# A helical minibinder against an acylphosphatase

A tryptophan lies on a strand at one edge of this site, offering its broad indole ring to a binder. Beside it, a short loop exposes its backbone and leads back to a helical face of leucine, methionine and alanine, bordered by charged residues. The target is an acylphosphatase from the Rhizobium/Agrobacterium group, and the starting design was a 90-residue minibinder that met it with helices 1 and 3.

Target sequence: MQAQREIMVIHGRFDPAPFLAWIVRHARKLGLHNEIAHASGDRIELRTEGPDELLSALEMACLLGPIEAWIDTIDRNLVHEHACDPCSPAFSPPPKNAP

Starting binder: MSLSKRVVRFLRRLIGFNERFLEFFKRMRNEDSDDIIELLEDHLNKLREIRRRVRRAEGNDKELAKMRRELKEMGWEFYDKFLEFLAKLQ

Predicted starting complex, target first:
């Protein structure tokens, strides 16, 4: 089984405390591990881990939410152990000096 | 954002979820998923019908709210079926 580590960012308009409790409850039903990184009335950020299909089910549960929660976007971003970009800053070749 | 745009965005995401899960269950080749596949196909037909109607509902907040409720009901119906399927795998 291949588990994925993701950051799920939810943008919208909601009451953060009850919506967060609701999210945690459904993550538990799905057997997902999650940690809260941020929670406000317009943004919730979760660190989640699990199989992609279960993470997709959690995403759907968040989108469905309580009737009074308005969800604008949900972004899922894979967490990479190495966020290394091989494109370095501008390359500087050695200067050409004629003796 | 207008209510119409919010309902259209929600609708598009539900169609995407249904298509993705339909592909997943069809690849699984599990007899226990036949009910879920039938539900997802029925829901896709209903969602595409709502997509044809939503343009005509622009400016009609009562009808748009009714469509949003229909979308949520279908989403929850699938989600409950999905949880039931997971319970069978234990």
């Amino acid at each position: 089984m291949q588990a994925q580590r993701e950051i799920m960012v939810i943008h919208g308009r909601f009451d953060p405390a009850p919506f967060l409790a609701w999210i945690v409850r459904h993550a538990r039903k799905l057997g997902l591990h999650n940690e809260i990184a941020h929670a406000s009335g317009d943004r919730i950020e979760l660190r989640t881990e699990g199989p992609d299909e279960l993470l997709s089910a959690l995403e759907m549960a968040c989108l469905l939410g309580p009737i009074e929660a308005w969800i604008d976007t949900i972004d899922r971003n894979l967490v990479h152990e190495h966020a290394c970009d091989p494109c370095s800053p501008a390359f500087s070749p050695p200067p050409k000096n004629a003796p | 954002m207008s209510l119409s745009k919010r309902v259209v965005r929600f609708l598009r995401r539900l169609i995407g979820f249904n298509e993705r899960f339909l592909e997943f269950f069809k690849r699984m080749r599990n007899e226990d998923s036949d009910d879920i596949i039938e539900l997802l196909e029925d829901h896709l037909n209903k969602l595409r019908e709502i997509r044809r109607r939503v343009r005509r509902a622009e400016g009609n907040d009562k009808e748009l709210a009714k469509m949003r409720r229909e979308l949520k009901e279908m989403g929850w119906e699938f989600y409950d079926k999905f949880l039931e399927f997971l319970a069978k795998l234990q």

All structures and binding outcomes here came from computational prediction, and none was measured. Each mutant was compared with its parent, the best design up to that point. Mutated positions always belong to the binder.

## The helical face and the neighbouring strand

Given L to W at position 83, on helix 3, the binder was predicted to bind far worse. The leucine had rested against the target's K29 and L30. Tryptophan reached the same residues, while binder Y79 lost contact with target A57. The large ring may have been hard to accommodate without disturbing its neighbours, so the starting design remained the parent.

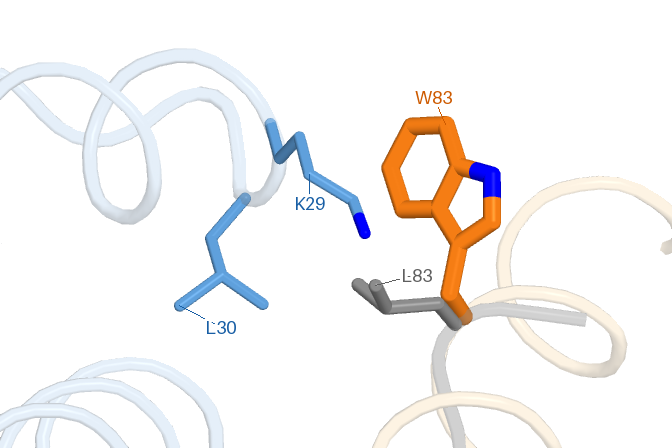
L to W at position 83 beside target K29 and L30, with the old side chain gray, the new one orange and target residues blue. In every panel, a dashed line is a polar contact in that particular model; the text follows the consensus of the predictions, so the two can differ.

The next mutant combined F to N at position 24, K to T at 72, G to V at 75 and W to V at 76, and showed a large loss in predicted affinity. Lysine 72 had hydrogen-bonded to the backbone of target L64, G65 and P66, whereas the short threonine only grazed I67. Valine 76 gave up the tryptophan's contacts with target W22, H26 and L64, and asparagine 24 lost hold of E53. Valine 75 did settle against L64. Losing the grip around the loop was a plausible cause, though no single mutation could be blamed, and none was kept.

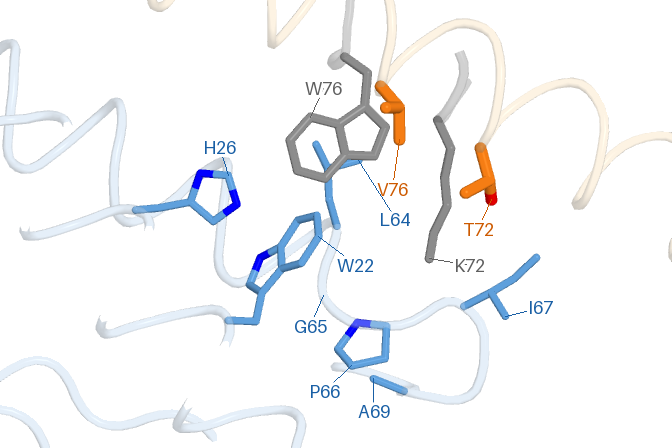
K to T at position 72 and W to V at 76, with target W22, H26, L64 to I67 and A69.

When F to I at position 17 was introduced on helix 1, predicted binding stayed about the same. Phenylalanine had covered target E59, M60 and L63, and isoleucine retained E59 and M60. The ring's reach to L63 appeared dispensable. Like other neutral mutants, this one did not replace the parent.

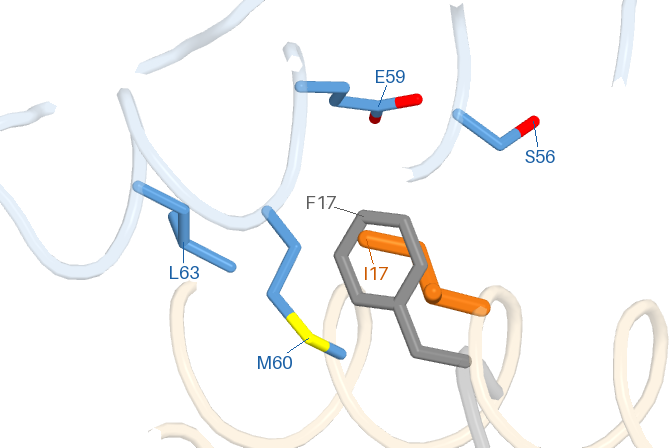
F to I at position 17, with target S56, E59, M60 and L63.

With F to Y at position 24, the binder was expected to bind no differently. Both rings lay against target E53, and the added hydroxyl found no hydrogen-bonding partner on the target.

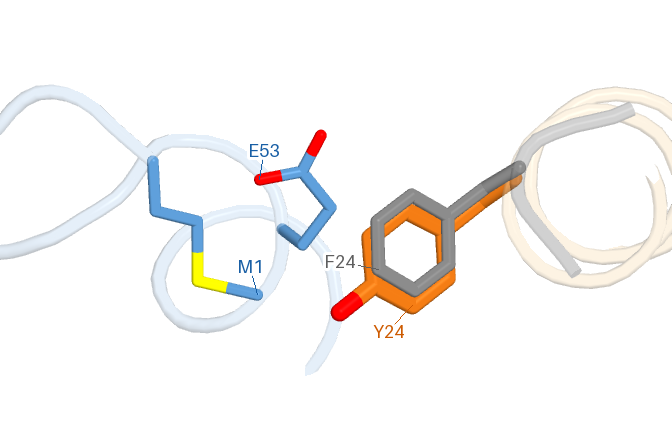
F to Y at position 24, with target M1 and E53.

The mutant with R to K at position 9, on helix 1, showed essentially no change in modelled affinity. Arginine had hydrogen-bonded to the backbone of target D72, while lysine merely brushed D72 and T73. That bond seemed to be worth little, as is common where water competes for the same groups.

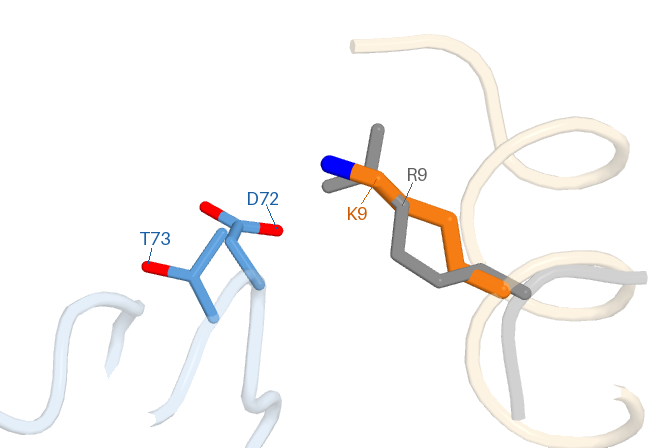
R to K at position 9, with target D72 and T73.

## The loop from G65 to A69

Introducing W to Q at position 76, on helix 3, left predicted binding about where it was. Tryptophan had contacted target W22, H26 and L64. Glutamine kept W22, reached I67 and hydrogen-bonded to the backbone of G65, which binder K72 released. New polar contact may have offset the lost ring surface.

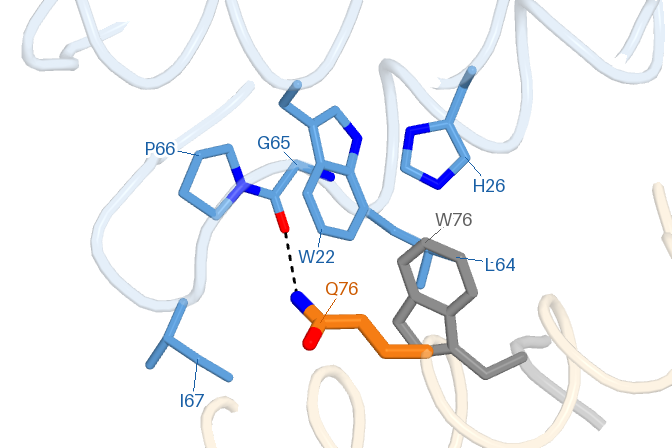
W to Q at position 76, with target W22, H26 and L64 to I67.

Given W to Y at position 76, the binder was predicted to bind better. Tyrosine gave up target H26 but stayed against W22 and L64, and added hydrogen bonds to the backbone of G65 and I67. Binder K72 exchanged its bond to G65 for bonds to I67 and A69. Tyrosine probably suited this spot because it offered both a ring for the hydrophobic surface and a hydroxyl for the loop, where glutamine had no ring. This mutant became the parent.

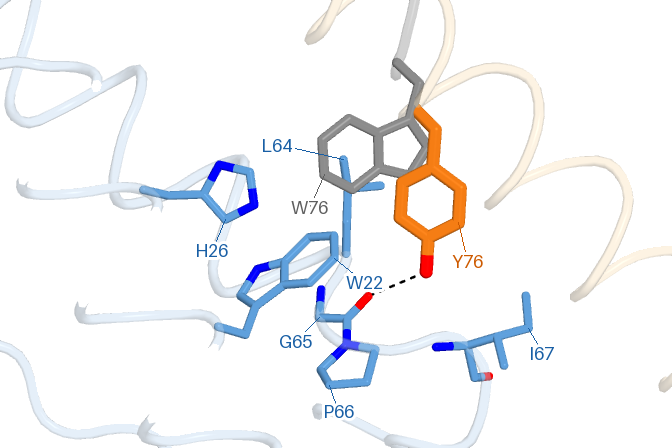
W to Y at position 76, with target W22, H26 and L64 to I67.

The mutant with R to T at position 68, on helix 3, had about the same computed affinity as its new parent. Arginine had lain along target W70 and hydrogen-bonded to the backbone of I67 and A69. Threonine hardly reached W70 and made no such bonds. With binder K72 and Y76 also engaging the loop, the arginine may have been redundant.

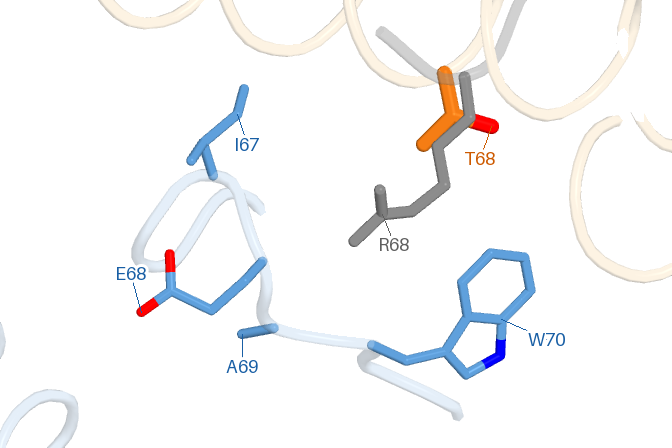
R to T at position 68, with target I67, E68, A69 and W70.

## Across both binder helices

When F to I at position 17 was introduced into the Y76 parent, predicted binding again held steady. Isoleucine once more kept target E59 and M60 and let go of L63, so the tolerance seen earlier carried over. The parent was unchanged.

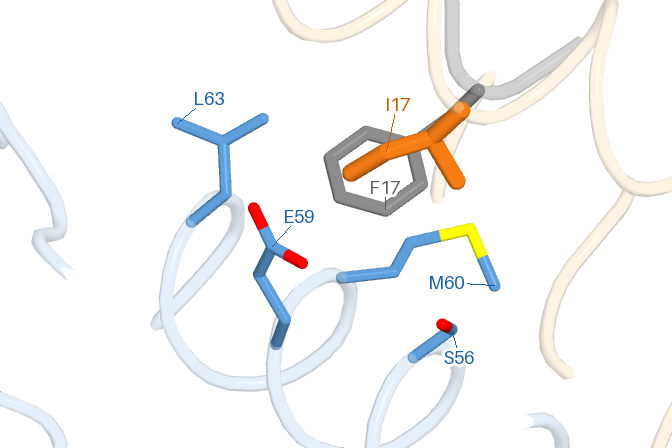
F to I at position 17 in the Y76 parent, with target S56, E59, M60 and L63.

With L to M at position 3, K to Y at 72, Y to H at 76 and L to K at 83, the binder was expected to bind far worse. Tyrosine 72 bonded to the backbone of target G65 in place of the lysine's network with L64, P66, I67 and A69. Histidine 76 stayed against W22 and L64 but bonded to the L64 backbone instead of G65 and I67. Lysine 83 replaced hydrophobic contact with a positive charge near target K29, and methionine 3 only skimmed W70. Both the rearranged loop bonds and charge repulsion could have contributed, and the set was dropped.

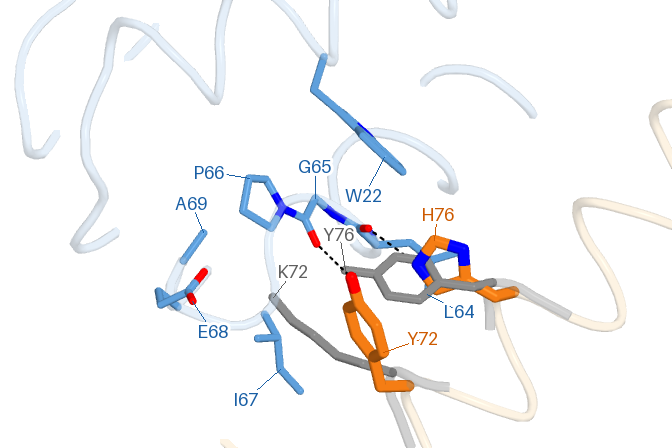
K to Y at position 72 and Y to H at 76, with target W22 and L64 to A69.

A mutant carrying R to G at position 13, F to I at 21, R to V at 68 and Y to D at 76 lost predicted affinity. Glycine removed the arginine's contact with target L63 and its bond to the I74 backbone. Isoleucine 21 moved from S56 and A57 to M60, and valine 68 kept W70 without bonding to the loop. Aspartate 76 made only faint contact, and a carboxylate is a poor partner for hydrophobic surfaces or backbone carbonyls. The binder also shifted on the target, further obscuring individual effects. These mutations were discarded.

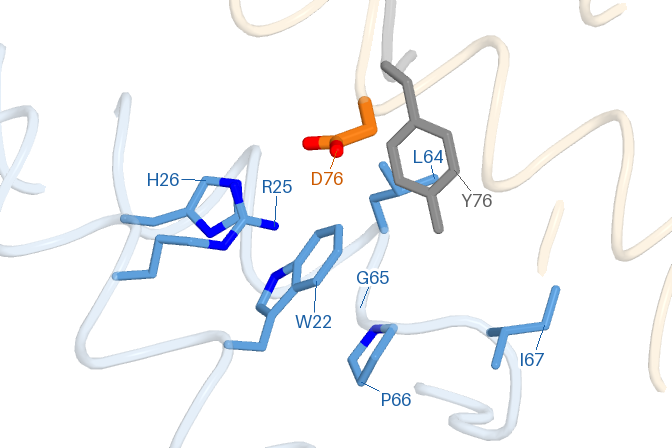
Y to D at position 76, with target W22, R25, H26 and L64 to I67.

When F to D at position 17, R to K at 68, Y to D at 79 and L to M at 86 were introduced together, modelled binding stayed about the same. Aspartate 17 kept target M60 but sat near the like charge of E59, and lysine 68 kept W70 without the loop bonds. Aspartate 79 preserved the tyrosine's hydrogen bond to H26 while trading A57 and A61 for W22 and L64. Methionine 86 extended from L54 to E53 and A57. Gains may have masked losses, but the contacts did not clearly explain why these new charges were tolerated. The parent stood.

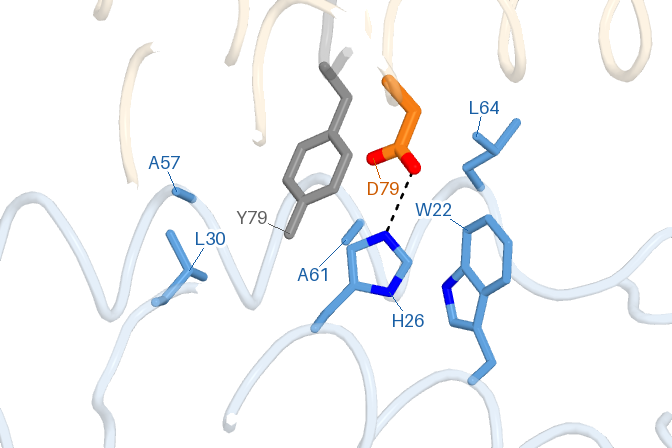
Y to D at position 79, with target W22, H26, L30, A57, A61 and L64.

## Around A57 and the polar rim

Given F to H at position 82, on helix 3, the binder was predicted to bind worse. Phenylalanine had lain against target L30 and A57, whereas histidine left L30 and scarcely met A57. On helix 1, binder F21 also lost A57, and R20 lost its links to D52 and S56. A smaller, polar ring was probably a poor match for this nonpolar patch, and phenylalanine was retained.

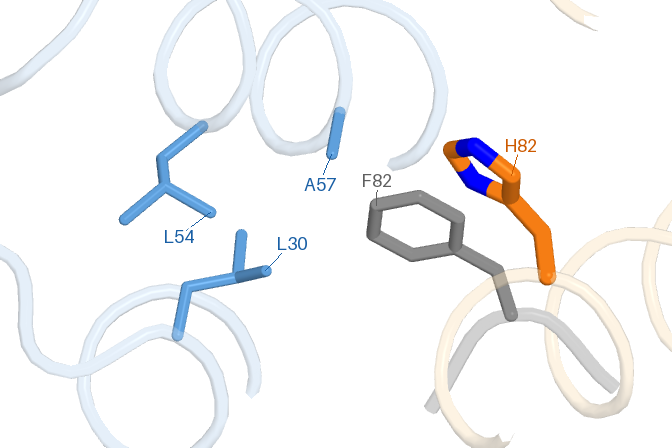
F to H at position 82, with target L30, L54 and A57.

The mutant with R to S at position 9 showed no real change in computed affinity. Serine lost the backbone bond to target D72 and made only glancing contact. Together with the lysine result, this suggested that position 9 contributed little.

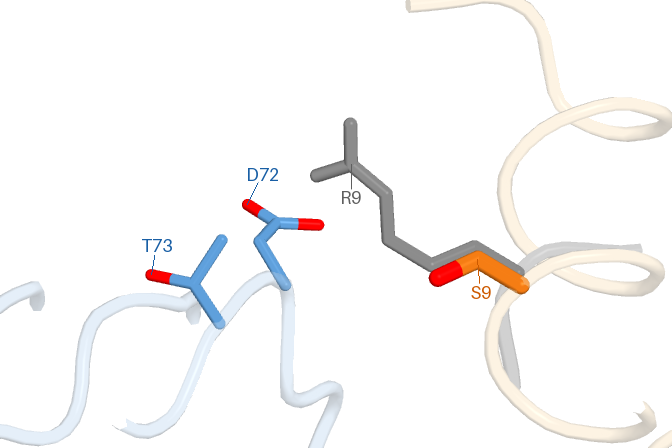
R to S at position 9, with target D72 and T73.

Introducing F to Q at position 17 also left predicted binding about level. Glutamine lost target L63, kept M60 and hydrogen-bonded to E59, while binder L14 gained contact with M60. Lying between an acid and a methionine, this position seemed to accept either polar or hydrophobic side chains.

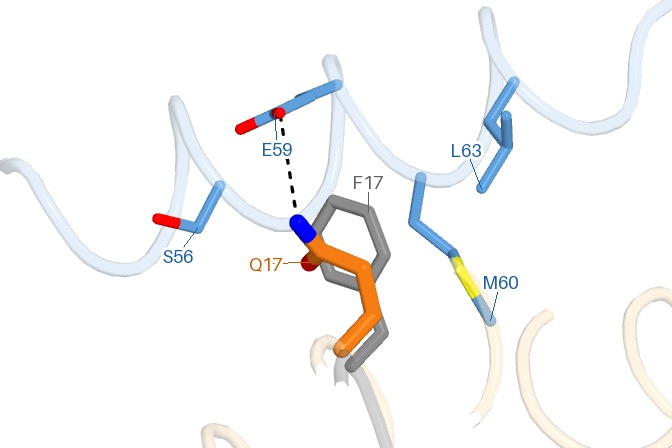
F to Q at position 17, with target S56, E59, M60 and L63.

With F to H at position 24, the binder was expected to bind better. Histidine touched target E53 more lightly than phenylalanine had, so its direct contacts did not explain the gain. Elsewhere, binder L14 picked up target L63 and L64, and F21 picked up M60. Binder R20 moved away from the like charge of target R76 but lost its links to D52 and S56. The smaller ring may have let helix 1 sit better on the hydrophobic face. This mutant became the parent.

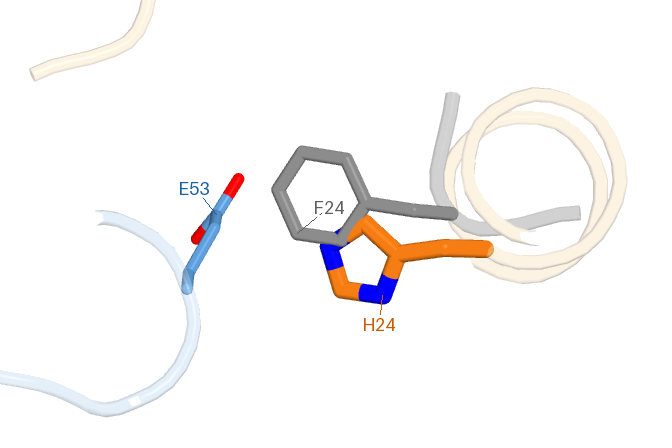
F to H at position 24, with target E53.

A mutant combining R to K at position 6, F to I at 17, F to I at 21 and Y to L at 79 gained predicted affinity. Lysine 6 kept target W70 and shed the arginine's proximity to the like charge of target R13. Isoleucine 17 kept E59 and M60, and isoleucine 21 kept only S56. Leucine 79 held M60, A61 and L64, giving up H26 and a bond to the A57 backbone. Binder H24 now hydrogen-bonded to E53, and R20 formed a salt bridge with E59, though it was again near target R76. Smaller side chains may have improved the fit, but no one mutation could be credited. All were kept.

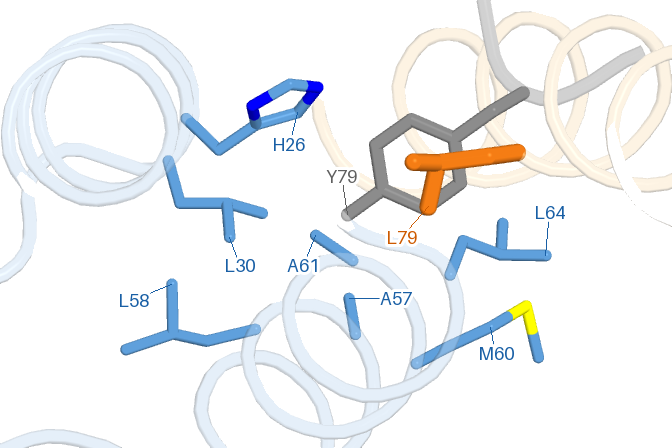
Y to L at position 79, with target H26, L30, A57, L58, M60, A61 and L64.

## What the target wants

That last mutant was the best design overall, with a confidently modelled interface and far better predicted binding than the start. It differed from the start by K6, I17, I21, H24, Y76 and L79.

Final binder: MSLSKKVVRFLRRLIGINERILEHFKRMRNEDSDDIIELLEDHLNKLREIRRRVRRAEGNDKELAKMRRELKEMGYEFLDKFLEFLAKLQ

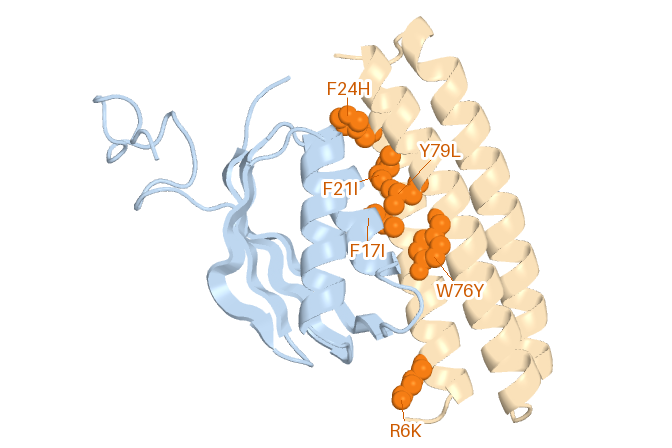
The final complex, with the target pale blue, the binder pale orange and the side chains that differ from the start as orange spheres.

At the target's loop, the predictions favored tyrosine at binder position 76, pairing ring contact with W22 and L64 with hydrogen bonds to the backbone. Lysine 72 bonded to the same loop, and both mutants that replaced it fared far worse, although each carried other mutations.

On the helical face, they favored hydrophobic side chains: phenylalanine at 82 over A57 and leucine at 83 against L30. Binder F10, L14, F78, L79 and L86 completed the cover of target L54, M60, A61, L63 and L64, though their individual contributions were not isolated. At the rim near E53, histidine was preferred at 24 over phenylalanine or tyrosine. Positions 9, 17 and 68 tolerated the smaller side chains tried there.

The predictions argued against tryptophan at 83 and histidine at 82. More tentatively, since the evidence came from combined mutations, they also disfavored a positive charge at 83 beside target K29, and valine or aspartate at 76.